Q: The target is the DUF5071 domain-containing protein from Anoxybacillus: MELSEVKRLMKNLSWNMPQEVQLSAIRELTTIDDEYTPLLIQDTEKHCWENAVKVLNKIGYPRNRLAIPCLIELMQDMNWPGVPTAIEILKSIDKSVIVPHIEASLIKAAEDDDRMWIGGIQRLIDILQISESDFHDKEVYKLLKLSDW

The starting antibody Fv, numbered sequentially along each chain, is: VH: EVQLVESGGGLVQPGGSLRLSCAASGFTLRYYDMNWVRQAPGKGLEWVGEIEPKVFGSTTHYAESVKGRFTISRDDSKNSLYLQMNSLKTEDTAVYYCARLGPYVSLNREKPQPKQPWGQGTTVTVSS VL: DIVMTQTPLSLSVTPGQPASISCKSSQSHPLARHILYYNWVLQKPGQSPQRLIYEGSNRDSGVPDRFSGSGSGTDFTLKISRVEAEDVGVYYCMQGVEFPTFGQGTKLEIK

The predicted pose of the binder on its target:
């Protein structure tokens, strides 16, 4: 499926579209190349994200692996659309795959001074039962202290 | 202020070795992919290689033209990046830059992109 | 490996006139179609390179609005709506999909 077709279908993920259009888009987008999976979130708006995360869930691991950073980016605001389903996806993936991406996201969040995102990541690692001993870099774990939470 | 400063360039004979250093300030090197890029006299930019953060195993990747001869390393405690160059050839003559080049994509579209610093460069001349 | 091919390799432009630089990715690698990973870099005479455009179309801070980036598929374009004397230098397209790779550069000069 060409990128232009993928972008056209992604507009149909909007909650503003008729229900049958949304469901058709979800079904068709499960066939996209793995490399396009981050675009479901990165190149759409909040009104698409609930359905975008549903597409990623239907696609499943390992095909959705390239979207793992995007799923962690949704933790910037735990009230954002798609967050509950994003957490379910991340829970279904082995910790050894998720932890490096959590570490990379903490670094980005600290660089951006995004304390709400650091707090969301803290909530995420609590849900996933990830501890300091699971981190590859203990200095990255210390960045959790920058949270407002 | 975010800065990168290269050093260790000089004149070396073919087959010789040289070690370049890059000192980072204003940011914590430990957290970033770091790159070496070179520019031969009168030529364009050529990526030399990269080293990933510890969270991804400090893995290195190299351009084909330098594989097996060049080694990138980092000392995160000194906030420094290194390029060990062995078996140097005249074709390796260039200005060498260290740079933070990784792609940055964020859902928070209100935040400005972080800067991607380049150093001032250090000159390596490989000549008999 | 992805090869970035720029055209033209040299431009001589009358001040106030537009300029356009094209960059083409050599492989139909699916990630190479993602404009989000494409940058334009400017090296002014005697200076280190600096990023001009990121994610295909976003100007870095301090970059005048006469610069614009666009692209789709394997084809990417940098446009300068009105060239000024300060725009002289070498322009590189860069991709970061796999490992950073640069185009050959386009030297911009004033007529």

A: None of these binders has been made or tested, so all structures and binding effects are predictions.

Q: What does L to I at heavy position 107, in CDR-H3, do?

A: Predicted affinity increases greatly, making this design the incumbent. Isoleucine keeps leucine's contacts with target I41, W49, E73, L74 and W80, adding Q42 and a backbone hydrogen bond to E73. Heavy S106 and N108 gain hydrogen bonds while heavy V105 and K111 each lose one, so branching nearer the backbone may reseat the loop.

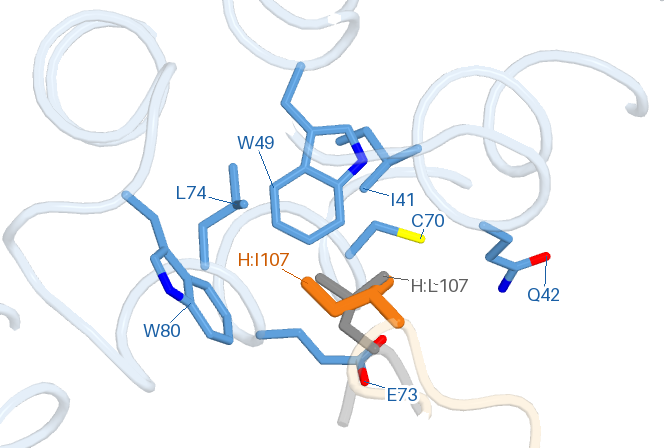
L to I at heavy position 107, old side chain gray and new orange, with target residues including I41, W49 and E73 in blue. These views use one predicted model apiece and draw its polar contacts as dashes; the text goes by what most predictions agree on, which may be fewer bonds.

Q: And H to Y at light position 34, in CDR-L1?

A: Computed binding goes down, so histidine stays. It touches target L3 and L39 and hydrogen-bonds to D43, whereas tyrosine, perhaps too long for the site, makes no lasting contact. Heavy S106 also loses its hydrogen bond to target E73.

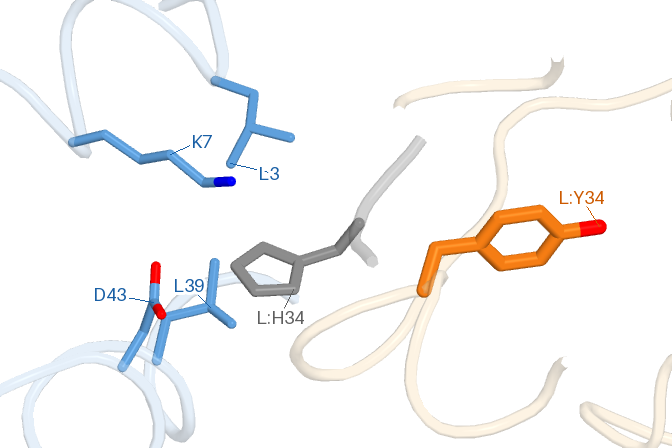
H to Y at light position 34, with target L3, L39 and D43.

Q: What about P to K at heavy position 114, in CDR-H3?

A: That is expected to hurt, and the incumbent stands. Proline rests against target E111, while lysine only grazes E111 and D112 despite its complementary charge. Proline's rigidity may help shape the loop.

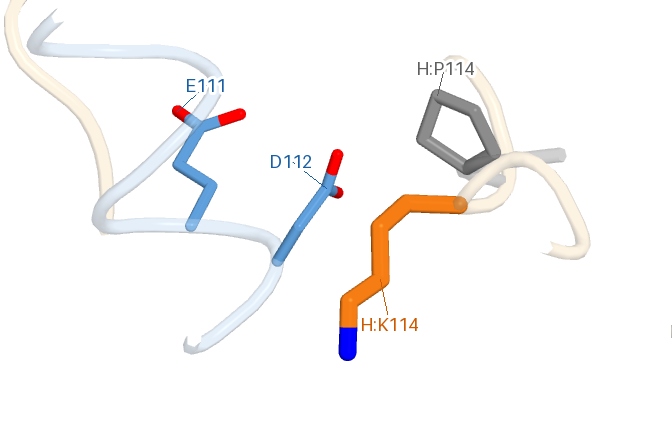
P to K at heavy position 114, with target E111 and D112.

Q: How do R to L at light position 33 and Y to L at light position 38 fare?

A: Together they are predicted to stabilize the complex, and both carry forward. Light 33 gives up a salt bridge to target E2, and light 38 has no steady contact before or after. The contacts don't explain the gain.

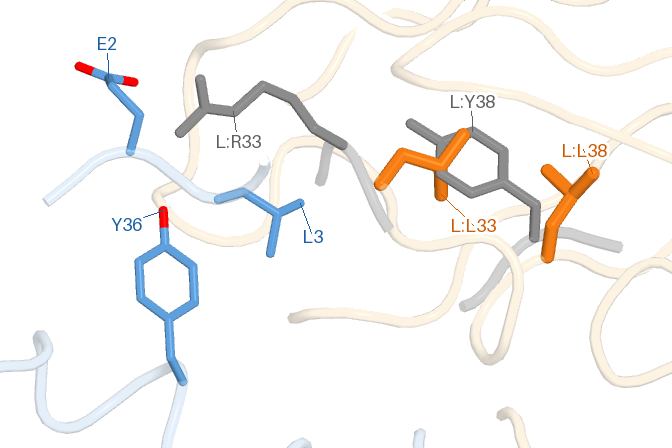
R to L at light position 33 and Y to L at light position 38, with target E2, L3 and Y36.

Q: Suppose Y to D at heavy position 104 comes with L to F at light position 31?

A: Predicted affinity decreases sharply, so neither is kept. Aspartate replaces tyrosine's packing against target K108 with a salt bridge. Phenylalanine trades leucine's contacts with target Y36 and L39 for a backbone hydrogen bond to E35. Lost packing may outweigh the polar gains, but either substitution could be responsible.

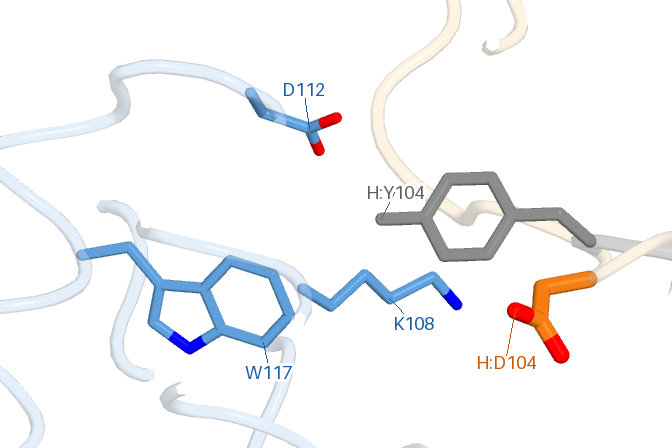
Y to D at heavy position 104, with target K108, D112 and W117.

Q: What of K to H at heavy position 111 with P to V at light position 30?

A: Computed binding goes down steeply, and both are dropped. In the incumbent, lysine forms salt bridges with target D112 and D114, and proline lies against target E35 and Y36. The new design cannot be placed reliably, so lost charge or loop rigidity are only possible causes.

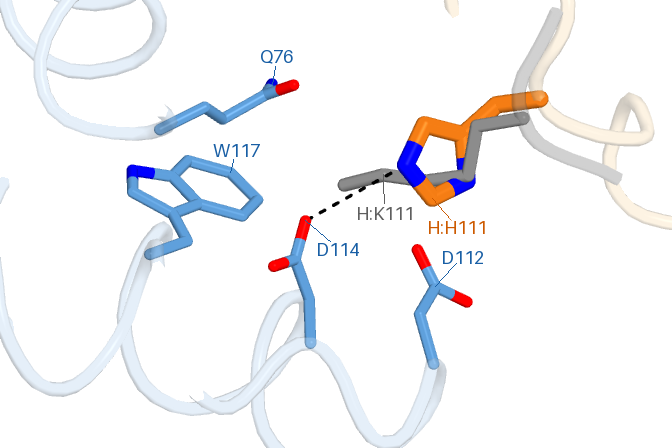
K to H at heavy position 111, with target D112 and D114.

Q: And V to F at heavy position 105 with H to S at light position 34?

A: The pair is predicted to destabilize the complex and is set aside. Phenylalanine meets target Q42 as valine does. Serine, probably too short, loses histidine's hold on target L3 and D43 and only brushes L39. Light L31 also leaves target Y36 and L39.

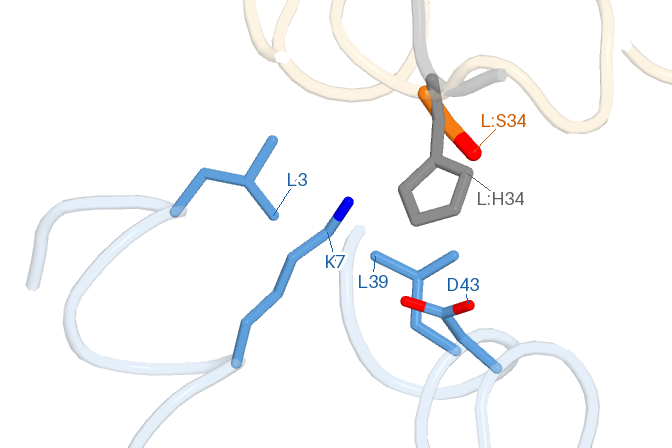
H to S at light position 34, with target L3, L39 and D43.

Q: What does V to L at heavy position 105 do alone?

A: Predicted affinity decreases, so valine remains. Leucine still touches target Q42 and adds a backbone hydrogen bond to K108, but heavy F56 loses target H101. These contacts offer no clear explanation.

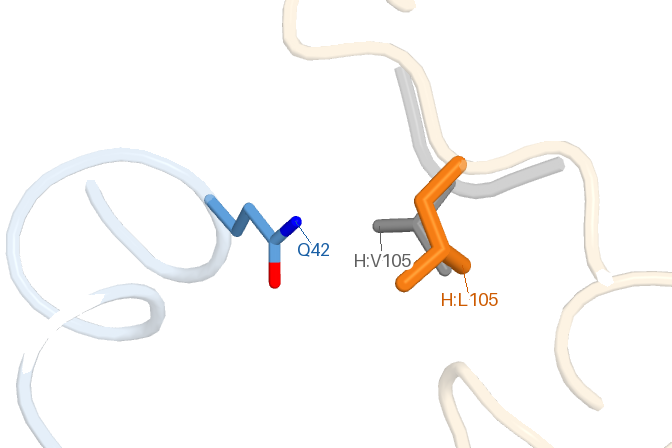
V to L at heavy position 105, with target Q42.

Q: How about P to M at heavy position 53 with R to K at heavy position 109?

A: Computed binding goes up, giving a new incumbent. In CDR-H2, methionine reaches target A104, where proline has no steady contact. Lysine keeps arginine's hydrogen bond to the target Q42 backbone but loses the salt bridge to E45. Light H29 also gains target E35. Added packing may account for the gain, though neither substitution is isolated.

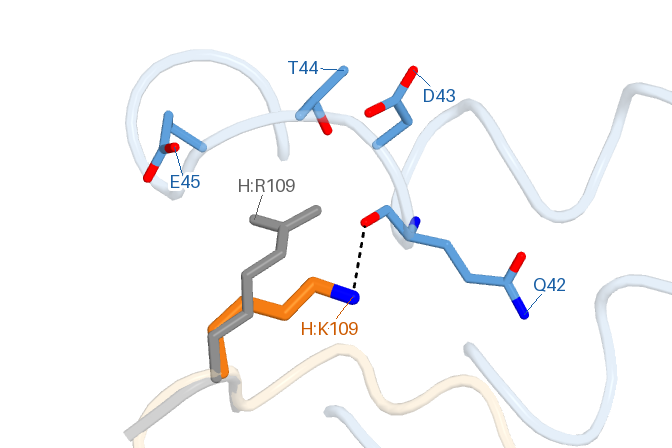
R to K at heavy position 109, with target Q42 and E45.

Q: What follows from I to L at heavy position 107 with L to W at light position 31?

A: This is expected to hurt, and the incumbent holds. Heavy 107 loses target Q42 and C70, and heavy N108 loses target Q76 and W80. Tryptophan keeps target E35 but exchanges Y36 and L39 for P38 and L66. That fits the earlier preference for isoleucine, although tryptophan may contribute.

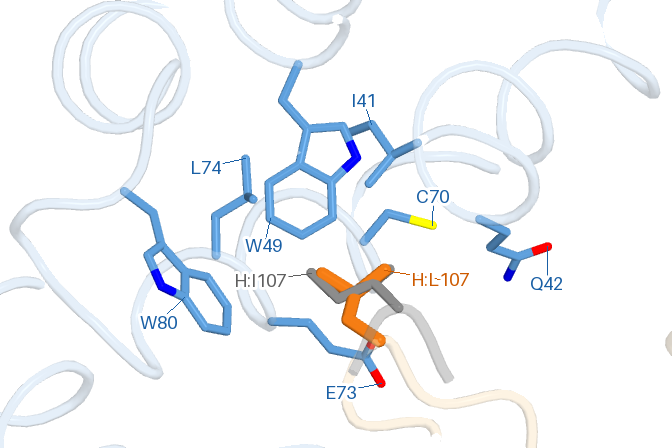
I to L at heavy position 107, with target Q42, W49, C70 and E73.

Q: And Y to W at heavy position 104?

A: Predicted affinity is about the same, so tyrosine stays. Tryptophan loses the contact with target K108, but heavy P103 picks it up, perhaps compensating.

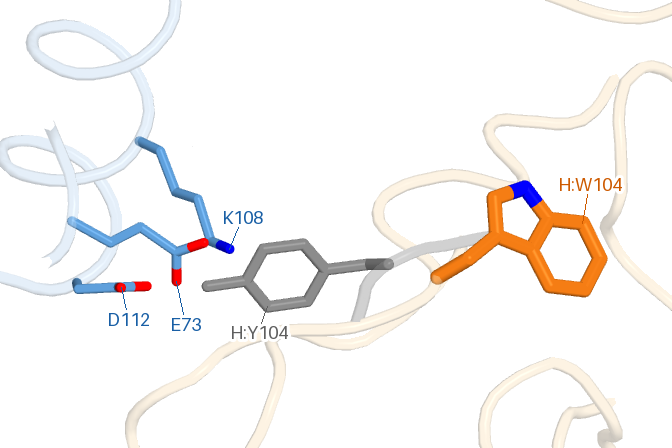
Y to W at heavy position 104, with target E73, K108 and D112.

Q: What about Y to K at heavy position 31, in CDR-H1?

A: It is predicted to destabilize the complex severely and is not kept. Tyrosine covers target I107 and V140, while the lysine design has no dependable placement. A charged side chain probably suits this hydrophobic patch poorly.

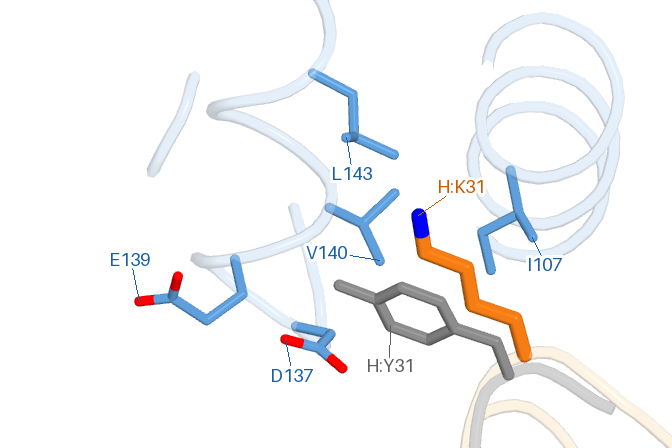
Y to K at heavy position 31, laid onto the incumbent's pose, with target I107 and V140.

Q: How do V to Y at heavy position 105 and K to Y at heavy position 111 compare with the incumbent?

A: Computed binding goes down, and neither carries forward. Heavy Y105 keeps target Q42 and adds a backbone hydrogen bond to K108. Heavy Y111 touches target D112 and D114 but cannot form lysine's salt bridges. Heavy I107 also loses contacts, including its hydrogen bond to target E73, so both charge and loop fit may matter.

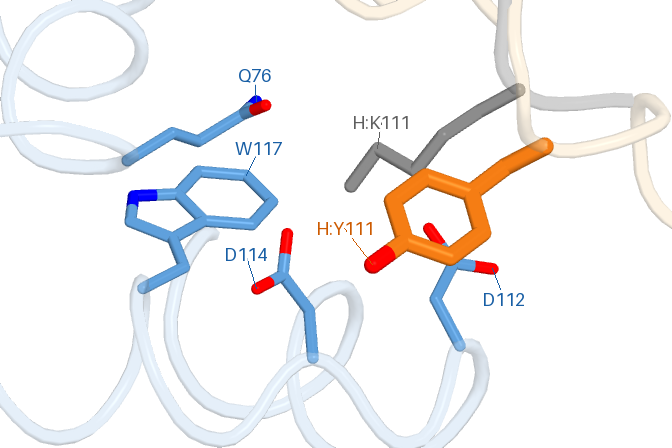
K to Y at heavy position 111, with target D112 and D114.

Q: Suppose V to M at heavy position 55 joins V to L at heavy position 105?

A: Predicted affinity decreases, so both valines stay. Methionine extends from target E103 to P100 and H136, and leucine retains Q42, but heavy Y32 loses its packing against target E111. Leucine is expected to hurt by itself, so methionine's effect is unclear.

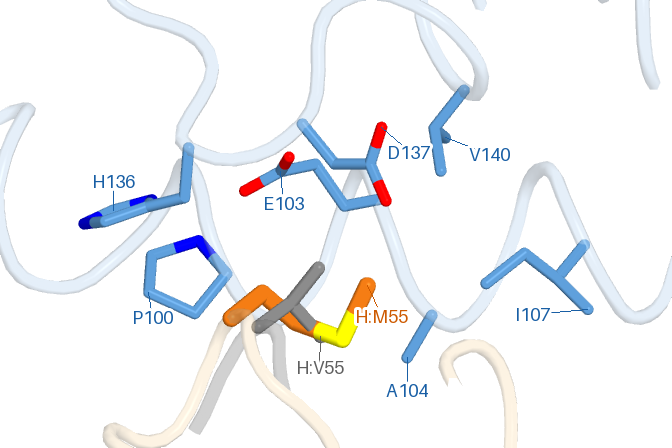
V to M at heavy position 55, with target P100, E103 and H136.

Q: And Y to A at heavy position 104 with S to M at heavy position 106?

A: Computed binding is essentially unchanged, and the incumbent remains. Alanine gives up target K108, while methionine lies against both K108 and E73, which serine only skims. Heavy K109 loses its hydrogen bond to target Q42. The gains and losses may cancel.

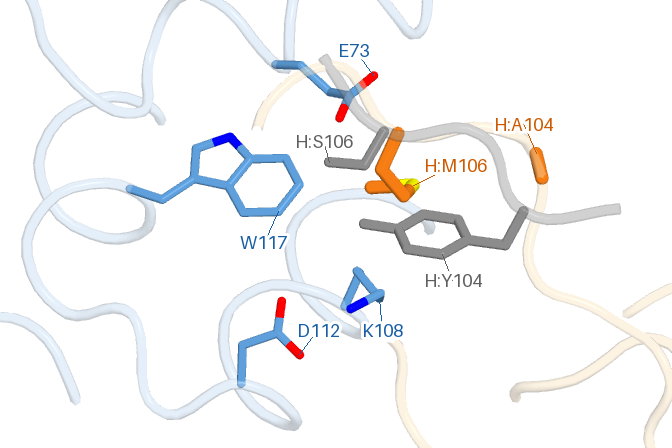
Y to A at heavy position 104 and S to M at heavy position 106, with target E73 and K108.

Q: Which design ranks best overall?

A: The one carrying heavy M53, I107 and K109 with light L33 and L38, whose predicted affinity is far above the start's: VH: EVQLVESGGGLVQPGGSLRLSCAASGFTLRYYDMNWVRQAPGKGLEWVGEIEMKVFGSTTHYAESVKGRFTISRDDSKNSLYLQMNSLKTEDTAVYYCARLGPYVSINKEKPQPKQPWGQGTTVTVSS VL: DIVMTQTPLSLSVTPGQPASISCKSSQSHPLALHILYLNWVLQKPGQSPQRLIYEGSNRDSGVPDRFSGSGSGTDFTLKISRVEAEDVGVYYCMQGVEFPTFGQGTKLEIK

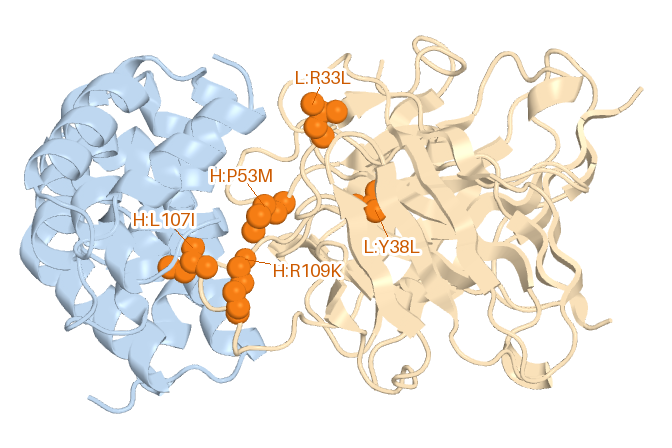
The final complex, target pale blue and binder pale orange, with side chains that differ from the start as orange spheres.

Q: What does this target want from a binder?

A: The predictions favor isoleucine at heavy 107 against target I41, W49 and L74, tyrosine at heavy 31 over target I107 and V140, and positively charged lysine at heavy 111 beside target D112 and D114. They also favor histidine at light 34 for target D43, compact valine at heavy 105 and proline at heavy 114. Light P30 and L31 look worth keeping, though they change only in paired substitutions.

Heavy 104 appears more tolerant, at least when a neighbor covers target K108. The predictions argue against larger residues at heavy 105, lysine at heavy 31, and assuming that an extra salt bridge or hydrogen bond will improve a design.